The binder covered a mostly helical patch on phosphoheptose isomerase from Flavobacteriaceae, where acidic and basic side chains flank a few hydrophobic ones. All structures and binding effects described here were computed, and none has been tested experimentally.

Target sequence: MISENLKEHIQVIEQTISKYEDDINFIASKCIKRLEAGGKIIIFGNGGSAADAQHMAAELVGSFSDKKRPALAAIALTTDTSTLTSISNDYSYDEVFSRQLEAFASEKDVVIGISTSGKSKNVINALQLGKERKSFVVGLSGNDGGQMNAVCDKNIIVCSNHTSRIQETHIFIEHSICDILDKHFLK

Starting minibinder: GPSPYEREARRLLRALRANADDVDVMRRILRRMRDILFDVKGGTAESRAIIATVEEAEELFFARRDQ

The two are predicted to dock like this:
Amino acid sequence: MISENLKEHIQVIEQTISKYEDDINFIASKCIKRLEAGGKIIIFGNGGSAADAQHMAAELVGSFSDKKRPALAAIALTTDTSTLTSISNDYSYDEVFSRQLEAFASEKDVVIGISTSGKSKNVINALQLGKERKSFVVGLSGNDGGQMNAVCDKNIIVCSNHTSRIQETHIFIEHSICDILDKHFLK
Amino acid sequence: GPSPYEREARRLLRALRANADDVDVMRRILRRMRDILFDVKGGTAESRAIIATVEEAEELFFARRDQ
């Protein structure tokens, strides 16, 4: 079991990076440009992908590998339970991230939506709003990329249909972007 | 005047344009340009100039790759 998971983990990451390394580097370049312009990185997703969103935001606001780096503007839309319950109760769970982006997103921002299926309605709604606000819109997905293909400037479609392998690859990509940002913003 | 990093990034952009018929060569040049961008100190006039130069290269590269 573990050895088989390891083989699949390695294969999925290698295949995904081989296909998308240029696009991931492009995403990192856009993060640099937008942060230097005074924008922020806004991240969201459901379940384990909500944890990924908080994880990435923490690596940017706090630190990833060097405490001398200044705090980088990032926020996960997955953490304020009052906001989440208010939007879900008064509107719908489909609007839980898009309503927050309505308040926060601008053309200076990078918007990162995470959905292993590529079909999560609340993620797609928020990505569409990010596009309308002229943010740089990034998808981290899997399977066939789902409806996220239609709304993202870049959609990184992990080469797997197994949620665990997809999420492992998402965090690898997120950490790789954090590494690049640490290097650039290290004074 | 432009820094050594700025000059090298512009030289690489010219090389990328000169090799617009070969996406693999363009990719290698763009990766070198991104190494410069990722290494330059952020929040400076130098980094802003390099960001702009890399952006020009990225537009050319993706236009060619996605044909």
């Amino acid at each position: 079991m573990i050895s088989e998971n390891l083989k699949e983990h390695i294969q999925v990451i290698e295949q995904t990076i081989s296909k998308y390394e240029d696009d991931i580097n492009f995403i990192a370049s856009k993060c640099i440009k937008r942060l230097e312009a005074g924008g922020k990185i806004i991240i969201f997703g459901n379940g384990g992908s909500a944890a990924d969103a908080q994880h990435m935001a923490a690596e940017l606001v706090g630190s990833f590998s060097d405490k001398k780096r200044p705090a980088l503007a990032a926020i996960a839309l997955t953490t304020d339970t009052s906001t989440l319950t208010s939007i879900s109760n008064d509107y719908s769970y489909d609007e839980v991230f898009s309503r927050q982006l309505e308040a926060f997103a601008s053309e200076k921002d990078v918007v990162i939506g995470i959905s292993t299926s590529g079909k999560s309605k609340n993620v797609i709604n928020a990505l569409q709003l990010g596009k309308e606000r002229k943010s740089f819109v990034v998808g981290l997905s899997g399977n066939d990329g789902g409806q996220m293909n239609a709304v993202c400037d870049k959609n990184i479609i992990v080469c797997s249909n197994h949620t665990s392998r997809i999420q492992e690859t998402h965090i690898f990509i997120e950490h790789s972007i954090c590494d690049i940002l640490d290097k650039h913003f290290l004074k | 005047g432009p820094s050594p990093y700025e000059r090298e990034a512009r030289r690489l952009l010219r090389a990328l344009r000169a090799n617009a018929d070969d996406v693999d060569v363009m990719r290698r040049i763009l990766r070198r340009m991104r190494d410069i961008l990722f290494d330059v100190k952020g929040g400076t006039a130098e980094s802003r100039a390099i960001i702009a130069t890399v952006e020009e290269a990225e537009e050319l590269f993706f236009a060619r790759r996605d044909q």

The binder met this surface with its second and third helices and the loop between them. Mutated residues always belong to the binder, and each variant was built on, and compared with, the best design so far.

## Leu37 to Met

Leu37, in the second helix, lay against the target's Ser29 and Ile32, with a backbone hydrogen bond to target His184. With Met in place, the binder was predicted to match the starting design. Met kept the Ser29 contact and the hydrogen bond but lost Ile32, suggesting some latitude for a flexible hydrophobic side chain here. Leu stayed.

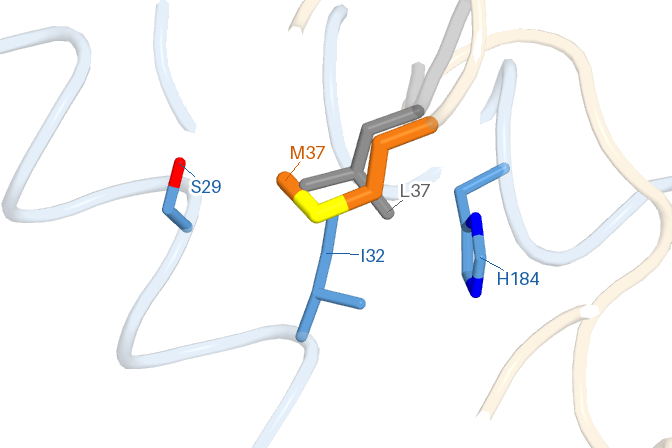
Leu37 to Met beside target Ser29, Ile32 and His184, with the old side chain gray, the new one orange and target residues blue. Each close-up shows one of several predicted models, with close polar atoms joined by dashes; the description keeps to bonds found in a majority of the models.

## Asp39 to Trp, Arg65 to His

Asp39, ending the second helix, formed a salt bridge with target Lys183. Arg65, in the third, paired with target Asp23 but sat near the like-charged Lys154. Given these mutations, the variant was expected to fall far short of the starting design. The model could not place it reliably, so its contacts were unknown. Losing charge pairs at opposite ends of the interface may have been responsible, and neither mutation was kept.

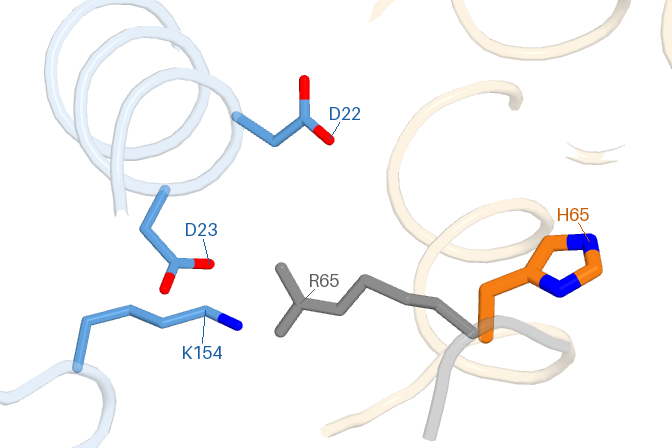
Arg65 to His, with target Asp22, Asp23 and Lys154.

## Ser47 to Ala, Glu58 to Asp

In the third helix, Ser47 hydrogen-bonded to target Glu36, while Glu58 rested on target Phe26 and hydrogen-bonded to Ser29. Predicted binding was severely impaired, and the pair was dropped. Again no trustworthy binding arrangement emerged. Ala lacks a hydroxyl and Asp has less reach than Glu, so either could have cost a polar contact.

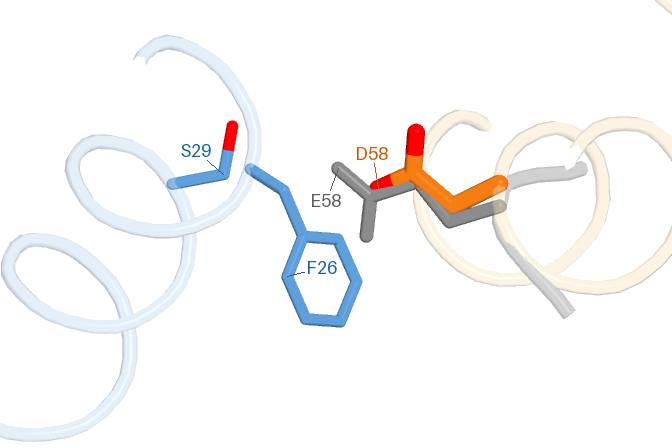
Glu58 to Asp, with target Phe26 and Ser29.

## Glu55 to Asp

Glu55, midway along the third helix, formed salt bridges with the target's Lys30 and Lys33 and also leaned on Lys33. The modeled grip of the Asp variant tightened, making it the best design so far. Asp kept the salt bridges, and the binder's Glu58 gained one to Lys30. The shorter side chain may have let the neighboring acids share that lysine more effectively.

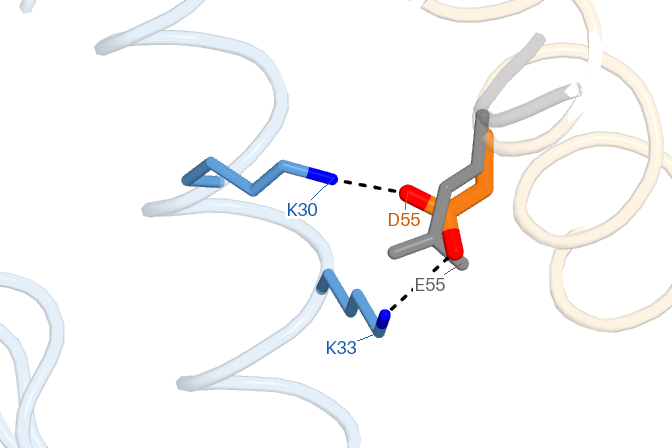
Glu55 to Asp, with target Lys30 and Lys33.

## Ala52 to Glu

Ala52, in the third helix, had no consistent contact with the target. Our model suggested that Glu here did not affect recognition. It found no lasting partner either, so the added charge probably remained in solvent. Ala was retained.

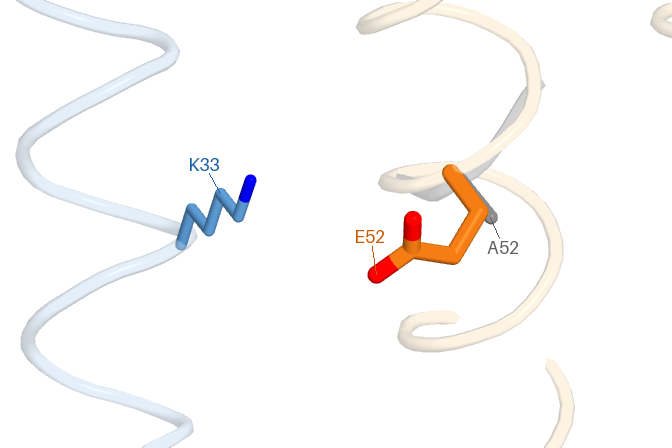
Ala52 to Glu, with target Lys33.

## Arg27 to Leu, Arg31 to Thr

These second-helix arginines faced an acidic patch on the target, Arg27 pairing with Asp22 and Arg31 with Glu21 and Asp22. The mutations made predicted binding weaker and were set aside. Leu still touched Asp22, but Thr had no stable contact, and the binder's Phe61 and Phe62 left Asp22. The binder's Arg34 picked up a salt bridge to that aspartate, apparently too little to replace the lost charge pairing.

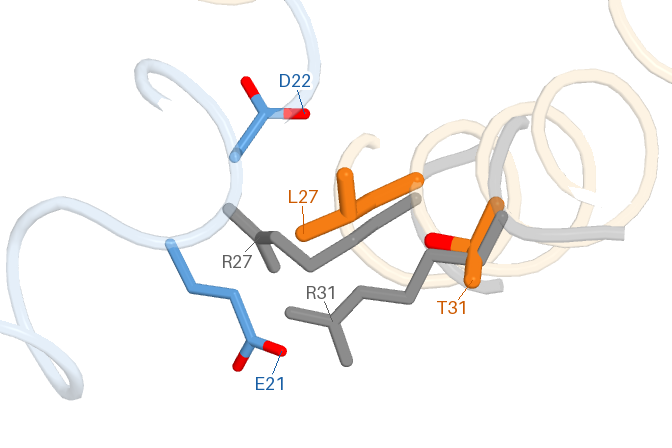
Arg27 to Leu and Arg31 to Thr, with target Glu21 and Asp22.

## Arg27 to Lys, Leu37 to Tyr

Arg27 paired with target Asp22, and Leu37 sat against target Ser29 and Ile32. With Lys and Tyr in place, the binder was predicted to underperform the best design so far by a wide margin, and both were discarded. Lys touched Asp22 without forming a salt bridge. Tyr added contact with target His184, but the binder's Phe38 lost its backbone hydrogen bond there, and its Ile51 left target Ile32 and Glu36. Crowding by the ring, poorer charge pairing or both could explain the result.

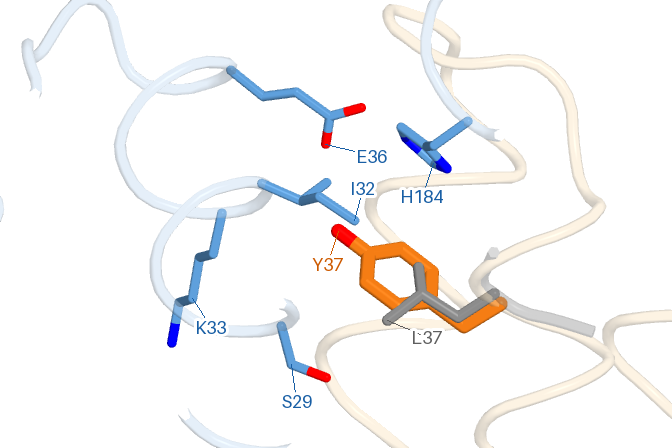
Leu37 to Tyr, with target Ser29, Ile32, Lys33, Glu36 and His184.

## Gly43 to Asn, Arg65 to Ile

Gly43, in the loop, made a backbone hydrogen bond to target Glu36, and Arg65 paired with target Asp23. Given these mutations, the variant was expected to roughly equal the best design so far, which stayed unchanged. Asn kept the hydrogen bond and reached target Phe185, while Ile made no lasting contact. Arg65 therefore seemed dispensable here, perhaps because repulsion from target Lys154 offset its salt bridge, though Asn may have compensated.

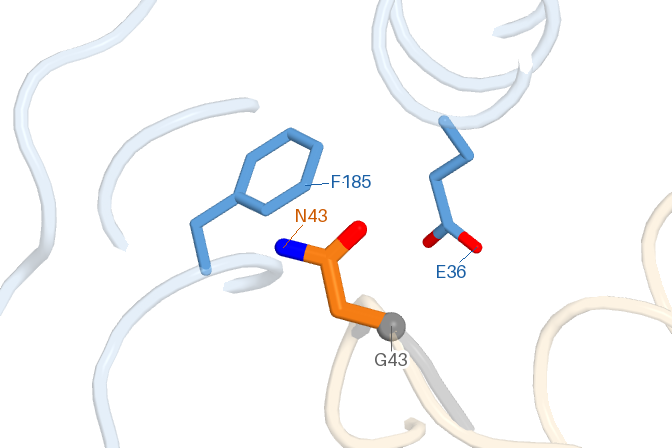
Gly43 to Asn, with target Glu36 and Phe185.

## Arg34 to Tyr, Arg48 to Ala

Arg34, in the second helix, lay against target Asn25, whereas Arg48, in the third, only grazed target Glu36. Predicted binding was greatly improved, and this became the best design so far. Tyr covered target Asn25 and Ser29, and the binder's Phe38 gained contact with target Asn25 and Ala28. Ala48 remained marginal. An aromatic ring plausibly suited this uncharged stretch better than arginine, although neither mutation was tried alone.

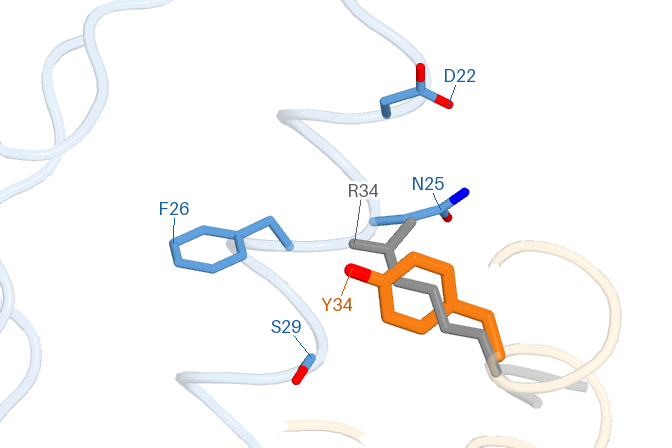
Arg34 to Tyr, with target Asp22, Asn25, Phe26 and Ser29.

## Asp55 to Glu

Asp55 bridged the target's Lys30 and Lys33, and this mutation restored the original residue. The modeled grip neither tightened nor loosened appreciably, so Asp stayed. Glu engaged the same lysines. With Tyr34 and Ala48 present, either acid apparently served, suggesting that Asp's earlier advantage depended on context.

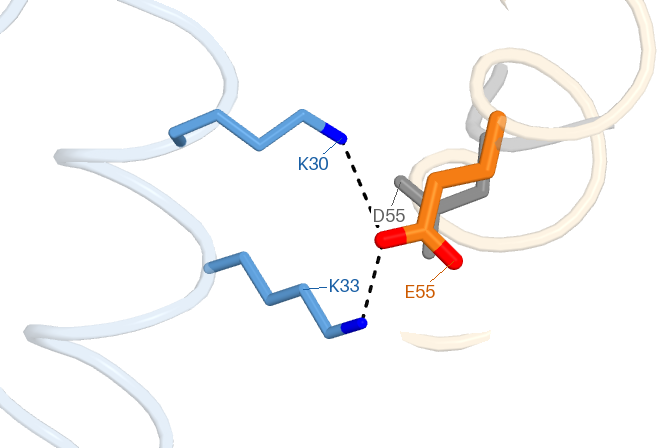
Asp55 to Glu, with target Lys30 and Lys33.

## Lys41 to Ile, Ser47 to Met

Lys41, in the loop, brushed the target's His184 and Leu186, while Ser47 hydrogen-bonded to target Glu36. Our model suggested that these mutations strongly hindered recognition, and they were not kept. Ile touched target Lys187, and Met pressed against Glu36 and His184 without the hydrogen bond. The binder's Gly42 lost its backbone bond to His184, and its Ile51 left target Ile32. Both variants lacking Ser47 fared badly, hinting that its hydroxyl mattered, but each carried another mutation.

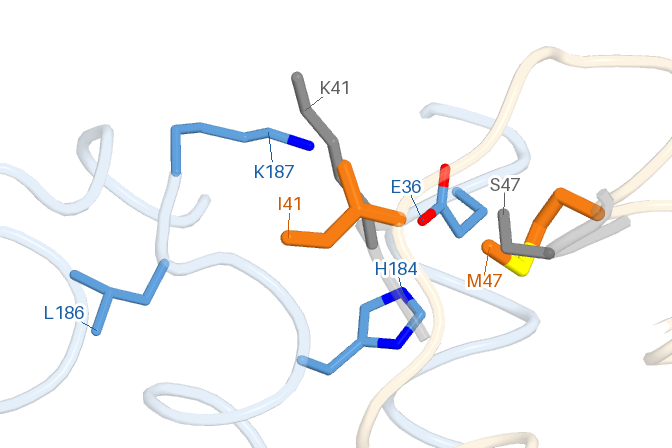
Ser47 to Met and Lys41 to Ile, with target Glu36, His184, Leu186 and Lys187.

## Phe61 to Pro, Arg65 to Ile

Late in the third helix, Phe61 rested on target Asp22 and Arg65 paired with target Asp23. The mutations made predicted binding much weaker and were dropped. Neither new residue held a contact, and the binder's Arg27 and Phe62 lost their packing against Asp22. Since Ile65 had been tolerated alongside Asn43, proline was the likelier cause, as it removes the aromatic ring and tends to disrupt helices.

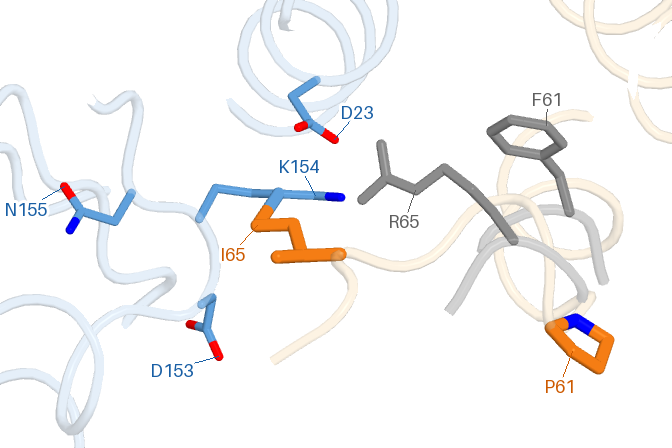
Arg65 to Ile and Phe61 to Pro, with the old binder laid onto the new pose, beside target Asp23, Asp153, Lys154 and Asn155.

## Phe61 to Trp, Phe62 to Gln

Both phenylalanines touched target Asp22, and Phe62 also lay against target Phe26. With Trp and Gln in place, the binder was predicted to underperform the best design so far, so the phenylalanines stayed. Trp preserved the Asp22 contact, while Gln traded its packing for a hydrogen bond to target Lys154. That exposed bond probably could not repay the loss of aromatic contact, though the bulkier Trp may have contributed.

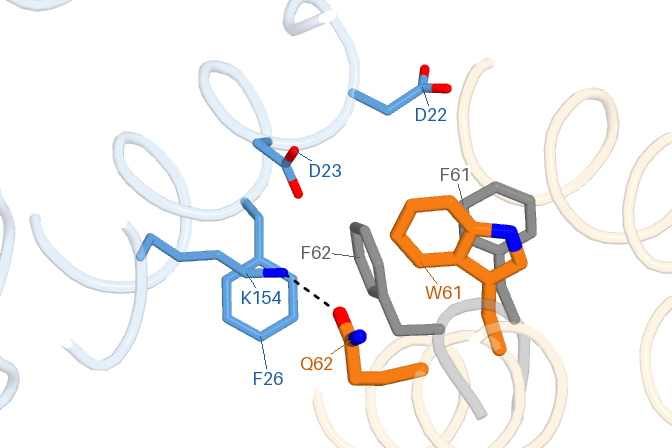
Phe62 to Gln and Phe61 to Trp, with target Asp22, Asp23, Phe26 and Lys154.

## Arg27 to His, Phe62 to Tyr

Arg27 formed a salt bridge with target Asp22, and Phe62 covered target Asp22 and Phe26. Given these mutations, the variant was expected to fall far below the best design so far, and it was discarded. His offered Asp22 a hydrogen bond in place of the salt bridge. Tyr kept Phe26 and hydrogen-bonded to target Asp23 and the Asp22 backbone, but the binder's Arg65 and Phe61 lost Asp23 and Asp22, respectively. Neutral hydrogen bonds seemed a poor substitute for charge pairs here.

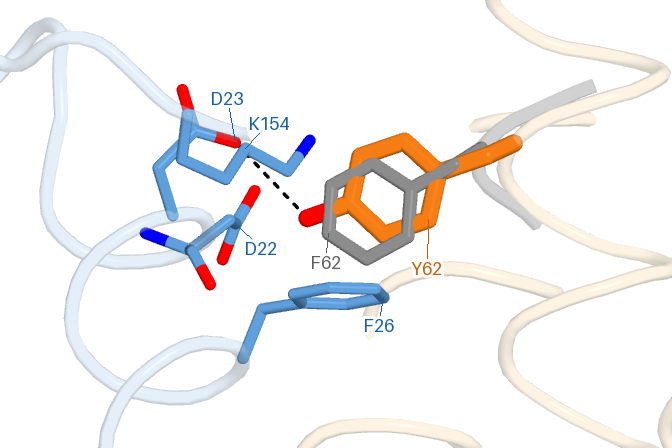
Phe62 to Tyr, with target Asp22, Asp23, Phe26 and Lys154.

## Gly42 to Ser

Gly42, in the loop, shared a backbone hydrogen bond with target His184. Predicted binding was essentially preserved with Ser, and Gly stayed. Ser lost that bond but nestled against target His184 and Phe185, which may have evened things out.

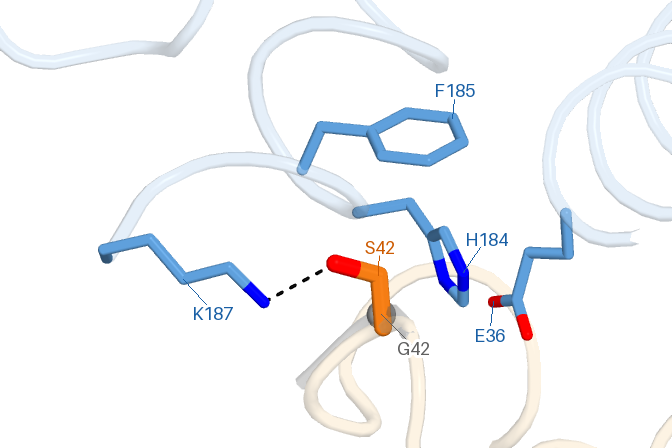
Gly42 to Ser, with target Glu36, His184, Phe185 and Lys187.

## Leu37 to Lys, Lys41 to Ala

Leu37 lay against target Ser29 and Ile32, while Lys41 skimmed target His184 and Leu186. The modeled grip of this variant loosened, and neither mutation was adopted. Lys37 kept the packing and added hydrogen bonding to Ser29, Ala41 hardly met the target, and the binder's Ile51 lost target Glu36. Placing a charge beside hydrophobic Ile32 may have been costly, though the loss of Lys41 could also have mattered.

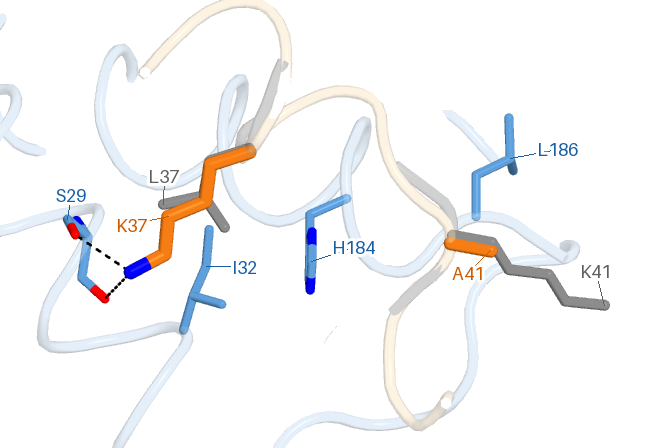
Leu37 to Lys and Lys41 to Ala, with target Ser29, Ile32, His184 and Leu186.

## What this target wants

The best design overall carried Arg34 to Tyr, Arg48 to Ala and Glu55 to Asp. It had a confidently modeled interface and was predicted to bind far better than the start.

Final sequence: GPSPYEREARRLLRALRANADDVDVMRRILRRMYDILFDVKGGTAESAAIIATVDEAEELFFARRDQ

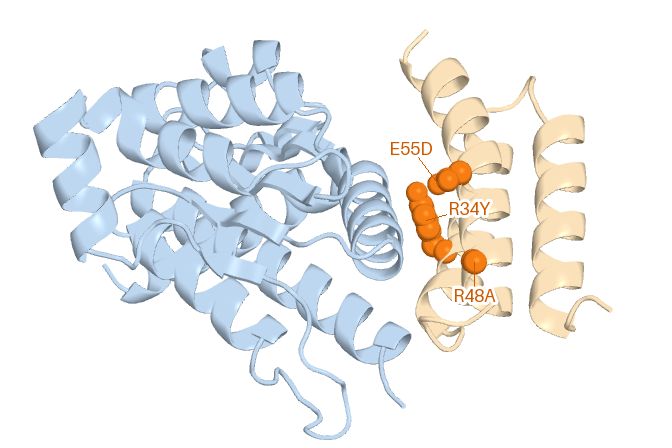
The final complex, with the target pale blue, the binder pale orange and side chains that differ from the start as orange spheres.

The predictions favored a hydrophobic center, with the binder's Leu37, Phe38 and Ile51 around target Ile32, and Tyr34, introduced together with Ala48, over target Asn25 and Ser29. They also favored aromatic rings at binder positions 61 and 62, against target Asp22 and Phe26.

Around that center, the preferred charges complemented the target's: Arg27 and Arg31 at its Glu21 and Asp22 patch, an acid at 55 with Glu58 facing its Lys30 and Lys33, and probably Asp39 at its Lys183. The small, polar Ser47 suited target Glu36. Binder positions 42, 43, 52 and 65 appeared more forgiving.

The models argued against replacing Arg27 or Ser47, putting Tyr or Lys at 37, placing proline at 61, and adding polar groups at 62. Each of those warnings came from paired mutations, so the individual causes remain inferences.